Mutating a nanobody against a bacterial aminoglycoside phosphotransferase

The target comes from an aminoglycoside phosphotransferase, a bacterial enzyme that inactivates aminoglycoside antibiotics by phosphorylating them. The site spans a helix face, neighbouring strands and the N-terminus. All structures and binding effects described here are computed, not measured.

Target sequence: MNLGEPMAKGNTAEIYLYDNKIVKLFKEYLPGTESMNEAKKQKYAYSCGLPVPNVFEVTKIHDRQAIIMEYVKGVS

Starting nanobody: QVQLQESGGGLVQAGGSLRLSCAASGNPVSFLTLGWYRQAPGKEREFVAAIDIDGDIKYADSVKGRFTISRDNAKNTVYLQMNSLKPEDTAVYYCASILTGYWGQGTQVTVSS

Here is the predicted structure of the unmutated complex.
Amino acid sequence: MNLGEPMAKGNTAEIYLYDNKIVKLFKEYLPGTESMNEAKKQKYAYSCGLPVPNVFEVTKIHDRQAIIMEYVKGVS
Amino acid sequence: QVQLQESGGGLVQAGGSLRLSCAASGNPVSFLTLGWYRQAPGKEREFVAAIDIDGDIKYADSVKGRFTISRDNAKNTVYLQMNSLKPEDTAVYYCASILTGYWGQGTQVTVSS
């Protein structure tokens, strides 16, 4: 899986656009449960109607934790 | 990386049943979008069934009512229950992590008349 260049970088993760979805790739220093914990909170917020992207998958890409989520495009 | 291993394939008479298993390692199946695809000799690989992280299920029209996908989180395994099998169901069946394009090795299903 080749993600190309990130669209954003932060202290804890890099953000990629891949196959019309967002891939959040977590930094290696984070605990191995970080992506699952974050995704659970985000899924819960989504189920409550908050304006957050839906989570599609929690996985590993090149041994790094990753969340694959909805790409919310800019719309009018 | 997630690893996927299919099992449960074999030879079965038409009208019979078979249950395929897809054992995952490296990731909980409850966090994956997993599916079954099949490929008959000389044909393109076709979609069979999928289950997503929310538990939503989709089937190809050709298998609706006969095949059932399910997930067992405790065993970290996804199943395909195949009933009322037809010779046309003969294929290599693959388990896949659909969003990342990761595939198992496949298991042969042969349905004899």

Numbering runs sequentially along each chain rather than following an antibody scheme. At the start, nanobody CDR1 lies against the helix and the target's F56–V58 strand, CDR2 meets target K43 and F56, and CDR3 reaches across the strands to target M1. Mutations are always in the nanobody. Each variant is compared with the reference, the best design so far, initially the starting nanobody.

1. G26N/P28M/F31Y changes CDR1, where G26 grazes target K60, P28 rests on M36, and F31 packs against M36, K40 and V58. Predicted binding is sharply reduced. The variant has no reliable pose, so the loss cannot be traced to a particular contact or mutation.

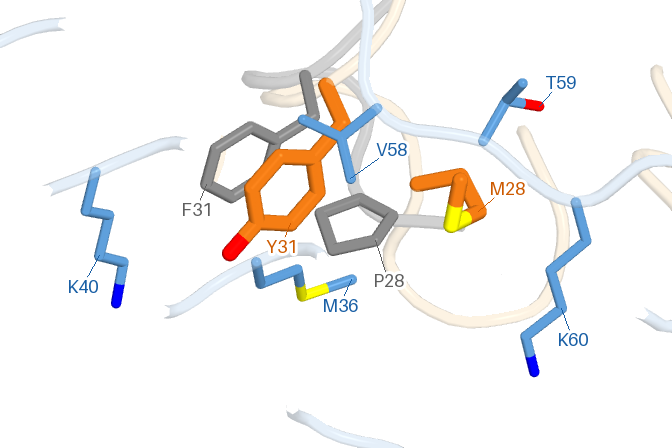
F31Y and P28M overlaid on the reference pose near target M36, K40 and V58, with old side chains gray, new ones orange and target residues blue. In every panel, a dashed line is a polar contact in that particular model; a bond that most other predictions lack is treated as absent in the text.

2. F31G removes the ring that lies against target M36, K40 and V58, at a position whose backbone also hydrogen-bonds to V58. Predicted affinity is far lower, and no dependable pose emerges. Glycine gives up hydrophobic surface and loosens the backbone, so this single mutation suggests that position 31 is an anchor.

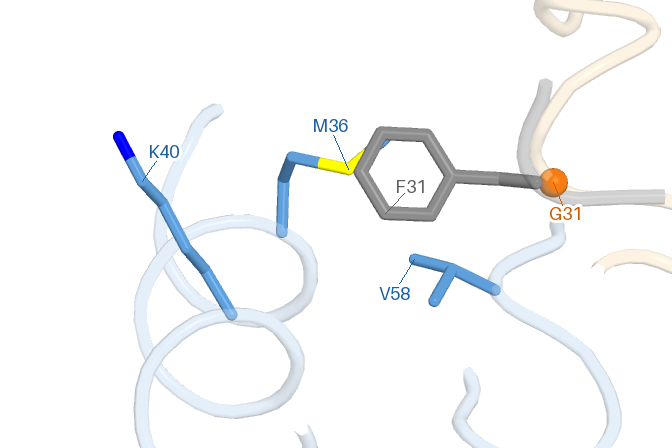
F31G beside target M36, K40 and V58.

3. G26D/P28V/T100A alters the light CDR1 contact with target K60, the proline on M36, and the CDR3 threonine on M1. The combination is predicted to destabilize the complex greatly. Its placement is uncertain, leaving no contacts to explain why.

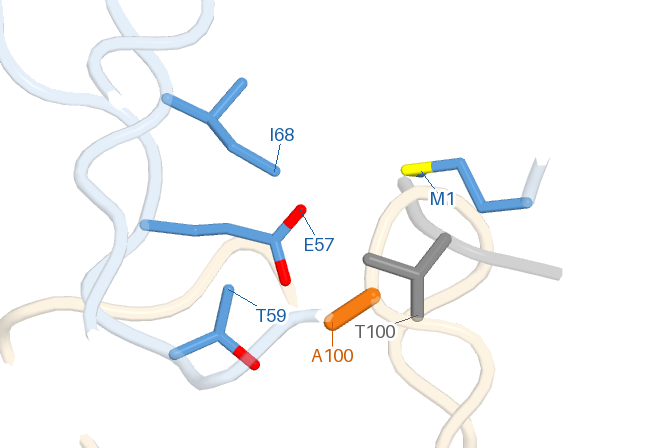
T100A with target M1, E57, T59 and I68.

4. P28G/I53Y/L99R touches all three loops. P28 contacts target M36, I53 contacts F56, and L99 sits among K21, F56, E57 and I68. The variant is a much poorer predicted binder, without a trustworthy pose. Arginine may suit the partly hydrophobic surroundings of position 99 badly, but either other mutation could be responsible.

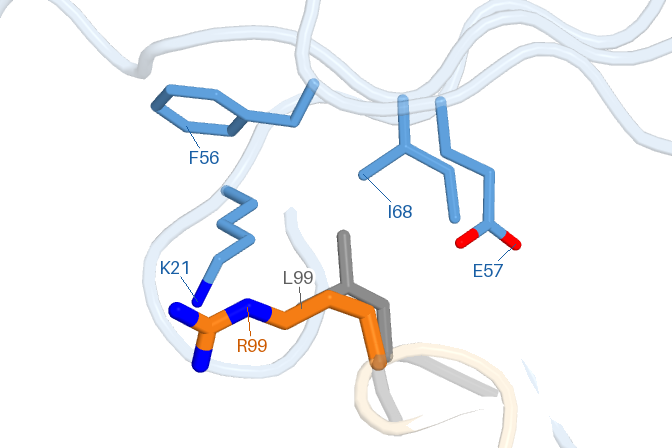
L99R overlaid on the reference pose near target K21, F56, E57 and I68.

5. P28E/D54S/L99F replaces the proline on target M36, the CDR2 aspartate paired with K43, and the leucine on the strands. It is far inferior by the score and cannot be placed with confidence. Serine cannot form a salt bridge, which is one possible cost among several.

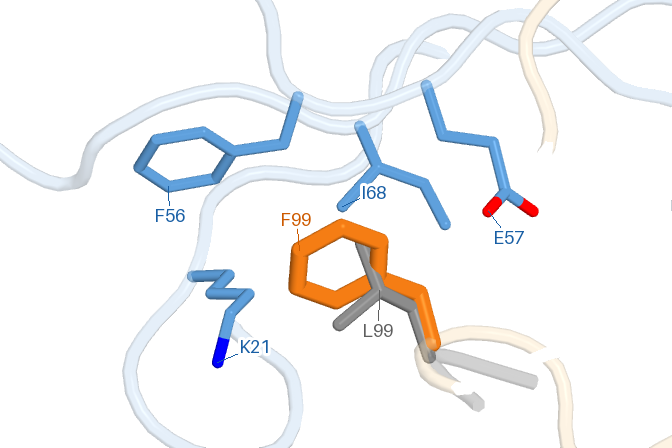
L99F overlaid on the reference pose near target K21, F56, E57 and I68.

6. T100K/G101W changes adjacent CDR3 residues: T100 touches target M1, while G101 has no lasting contact. Predicted affinity is higher, and this variant becomes the reference. K100 makes no steady contact, but W101 packs against target M1, L3, Y18 and I61 and hydrogen-bonds to Y18. Nanobody L99 leaves target F56 and E57, while I98 gains K21, F56 and a backbone hydrogen bond to E57. Covering a hydrophobic patch with the new ring probably helps, although the mutations are not tested separately.

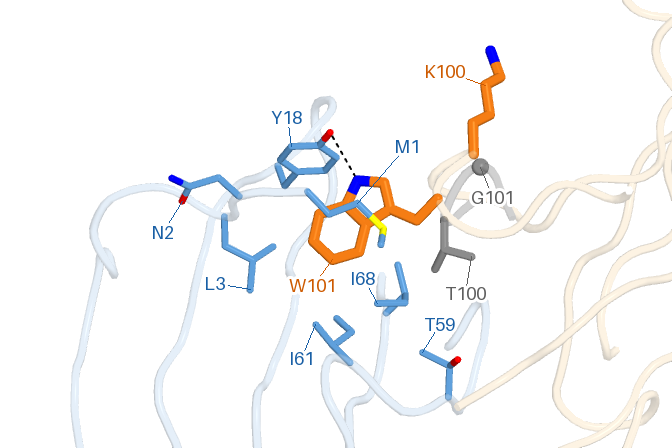
G101W and T100K near target M1, L3, Y18 and I61.

7. F31W enlarges the CDR1 ring that contacts target M36, K40 and V58. Predicted binding is greatly improved, and the mutation is carried forward. Tryptophan keeps those contacts and the backbone bond to V58 while reaching A39 and K43; nanobody W101 also picks up target N2. The broader ring probably covers more of the helix face, including the hydrocarbon stems of its lysines.

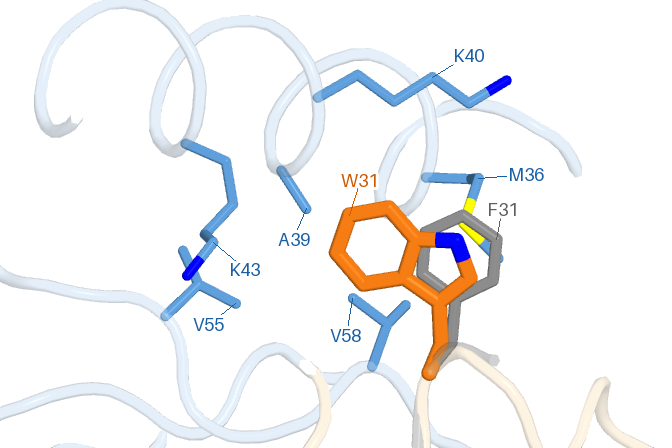
F31W among target M36, A39, K40, K43, V55 and V58.

8. I53G/D54N/Y102A replaces an isoleucine now lying on target K43, V55 and F56, the aspartate paired with K43, and a CDR3 tyrosine bonded to the K60 backbone. The result is a far weaker predicted binder. G53 only brushes the target, the new asparagine trades the salt bridge for a hydrogen bond to target N54, and A102 has no stable contact. These losses plausibly add up.

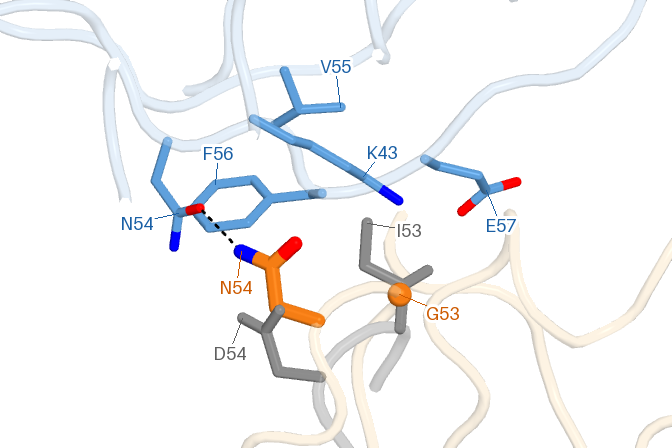
I53G and D54N near target K43, N54, V55 and F56.

9. I53V/S97R shortens the side chain on target K43, V55 and F56 and lengthens a CDR3 serine that just reaches E57. Predicted affinity is much lower. With no convincing pose, this variant alone cannot show which mutation is at fault.

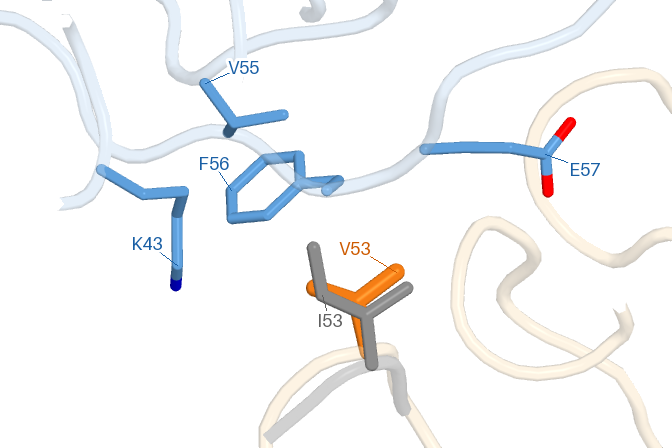
I53V overlaid on the reference pose near target K43, V55 and F56.

10. T33V swaps a hydroxyl for a methyl in CDR1. T33 hydrogen-bonds to the target's F56 backbone and, through its own backbone, to E57. The mutation is predicted to destabilize the complex. V33 keeps the bond to E57 but loses the one to F56. Because the two side chains are similar in shape, the hydroxyl is probably what matters.

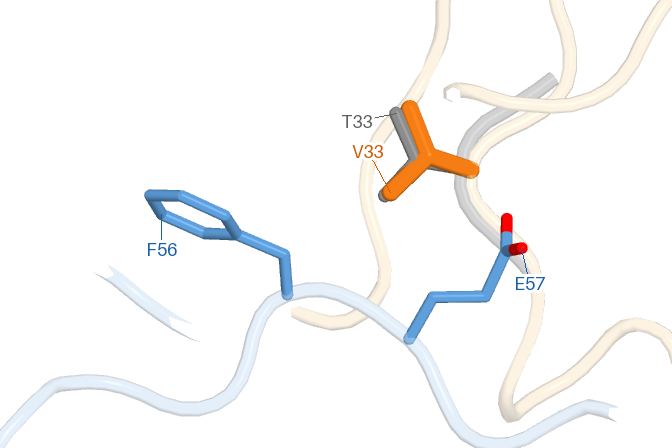
T33V beside target F56 and E57.

11. N27G/S97R/Y102F changes the residues that hydrogen-bond to the target backbone at V58 and K60, plus the serine near E57. By the score, it is greatly inferior. R97 forms a salt bridge with target E57 and a hydrogen bond to T59, and F102 rests on M1. However, both bonds to the target backbone disappear, as does the bond from nanobody I98 to E57. The new charge pair apparently cannot make up for them.

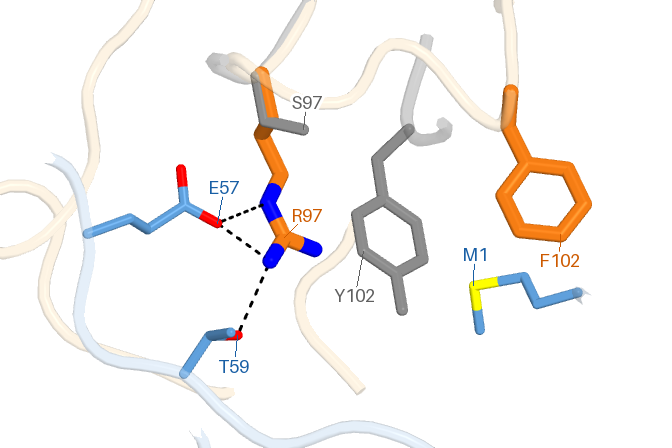
Y102F and S97R near target M1, E57 and T59, with the old nanobody overlaid on the new pose.

12. D54H/W101R/Y102W replaces the partner of target K43, the ring on the patch around L3 and Y18, and the tyrosine bonded to K60. Predicted binding is reduced. H54 contacts target K43, Y46 and N54 but has no salt bridge. R101 keeps M1 and leaves the rest of the patch for polar bonds to E57, T59 and K60, while W102 makes only glancing contact. Nanobody T33 and I98 lose their bonds to target E57. The new polar contacts seem a poor exchange for the original packing and bonds.

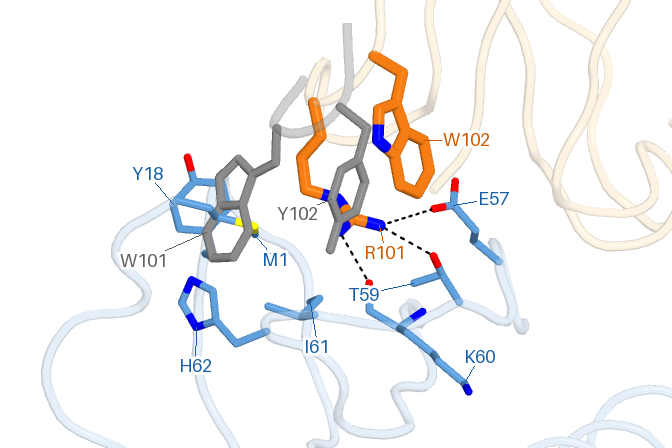
W101R and Y102W near target M1, Y18, E57, T59, K60 and I61.

13. W31I/I98R exchanges the ring against the target helix and the isoleucine lying on K21, F56, E57 and I68. Predicted affinity is far lower, with no credible pose. Isoleucine offers less surface than tryptophan, and arginine brings positive charge near target K21; either could contribute.

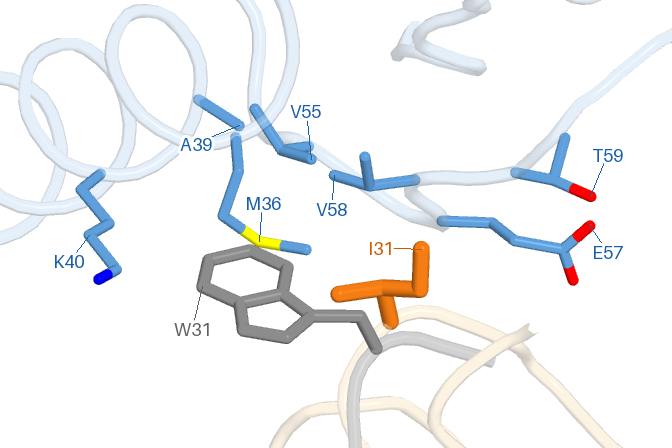
W31I overlaid on the reference pose near target M36, A39, K40 and V58.

14. G26L/I53V/W101F changes a glycine whose backbone now bonds to target K60, the isoleucine on K43, V55 and F56, and the tryptophan on the N-terminal patch. This variant is a better predicted binder and becomes the reference. L26 has no steady contact, and V53 keeps only F56. F101 still covers target M1, L3, Y18 and I61, without the hydrogen bond to Y18. Elsewhere, nanobody W31 gains target V55, and D54 gains a hydrogen bond to target N54. The contacts do not clearly explain the gain, but they suggest that a nonpolar ring suffices at 101.

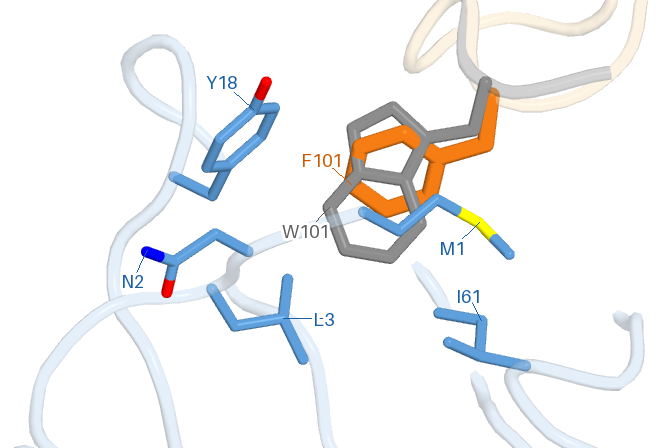
W101F near target M1, L3, Y18 and I61.

15. P28H/I98L/F101Y alters a proline now only skimming target M36, the isoleucine on the strands, and the ring on the N-terminal patch. Predicted binding is markedly reduced. H28 makes no lasting contact, while L98 retains all the partners of I98. Y101 hydrogen-bonds to target H62 and loses L3 and Y18, although nanobody L99 gains M1 and D19. The hydroxyl may draw the ring off its patch, but losing the proline could also matter: every variant replacing it has fared badly.

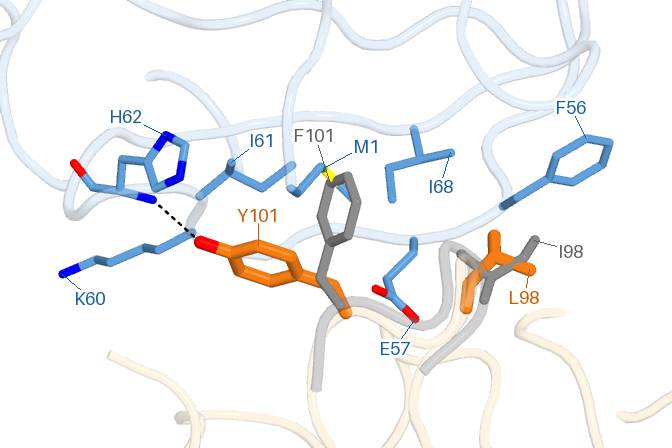
I98L and F101Y near target M1, F56, E57, I61, H62 and I68.

16. S97R, this time alone, puts a long, charged side chain in place of the serine at the edge of target E57. It is predicted to destabilize the complex severely, and no reliable pose is found. Arginine may crowd the bonds around E57, consistent with the bond nanobody I98 loses in variant 11. Since I53V is tolerated in variant 14, S97R is also the likely cause of the drop in variant 9.

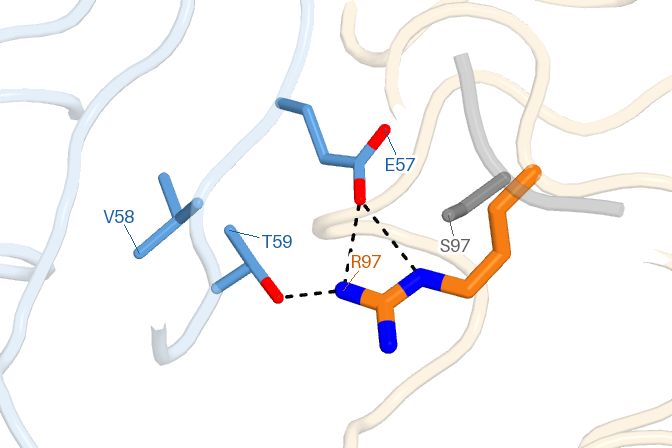
S97R beside target E57, V58 and T59.

17. D54A/S97K replaces the aspartate bonded to target K43 and N54, along with the serine near E57. The variant is much inferior by the score, and its pose is unresolved. Alanine can make neither side-chain bond, and lysine may crowd position 97 as arginine seems to, but the effects cannot be separated.

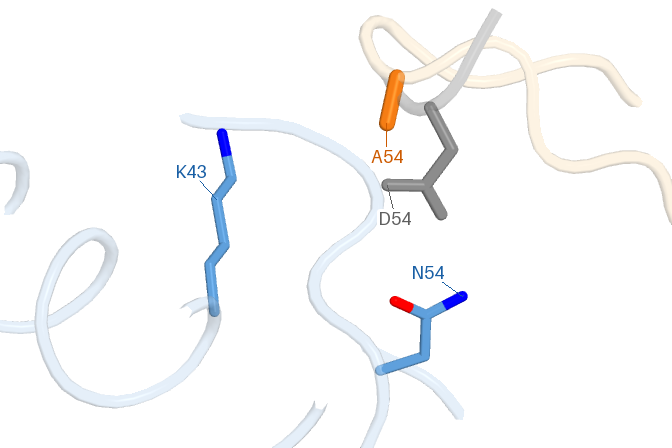
D54A beside target K43 and N54.

The best design is variant 14, which differs from the start by G26L/F31W/I53V/T100K/G101F. Its predicted affinity is far higher than that of the starting nanobody, and its interface is modelled with confidence.

Final nanobody: QVQLQESGGGLVQAGGSLRLSCAASLNPVSWLTLGWYRQAPGKEREFVAAIDVDGDIKYADSVKGRFTISRDNAKNTVYLQMNSLKPEDTAVYYCASILKFYWGQGTQVTVSS

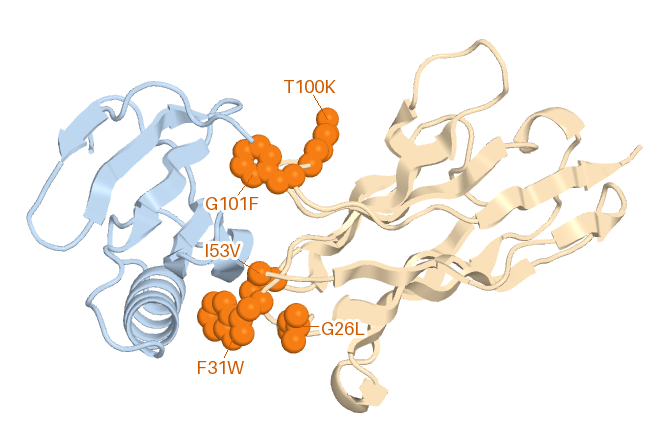
The final complex, with the target pale blue, the nanobody pale orange and side chains that differ from the start as orange spheres.

For this target, the predictions favor two aromatic anchors on the nanobody. Tryptophan at 31, the best-supported choice, covers target M36, A39, K40, K43, V55 and V58. Phenylalanine or tryptophan at 101 covers target M1, L3, Y18 and I61. Between them, aliphatic side chains at 53, 98 and 99 lie on the target strands around F56, I68 and Y18.

The favored polar contacts run from nanobody N27, T33 and Y102 to the target backbone, and from D54 to target K43 and N54. Of these residues, only T33 is tested alone.

The predictions argue against shrinking position 31, removing the hydroxyl at 33, and placing a long basic residue at 97, despite the nearby target E57. With less certainty, because the mutations come in combination, they also disfavor replacing P28 or D54, arginine at 98, 99 or 101, and tyrosine at 101.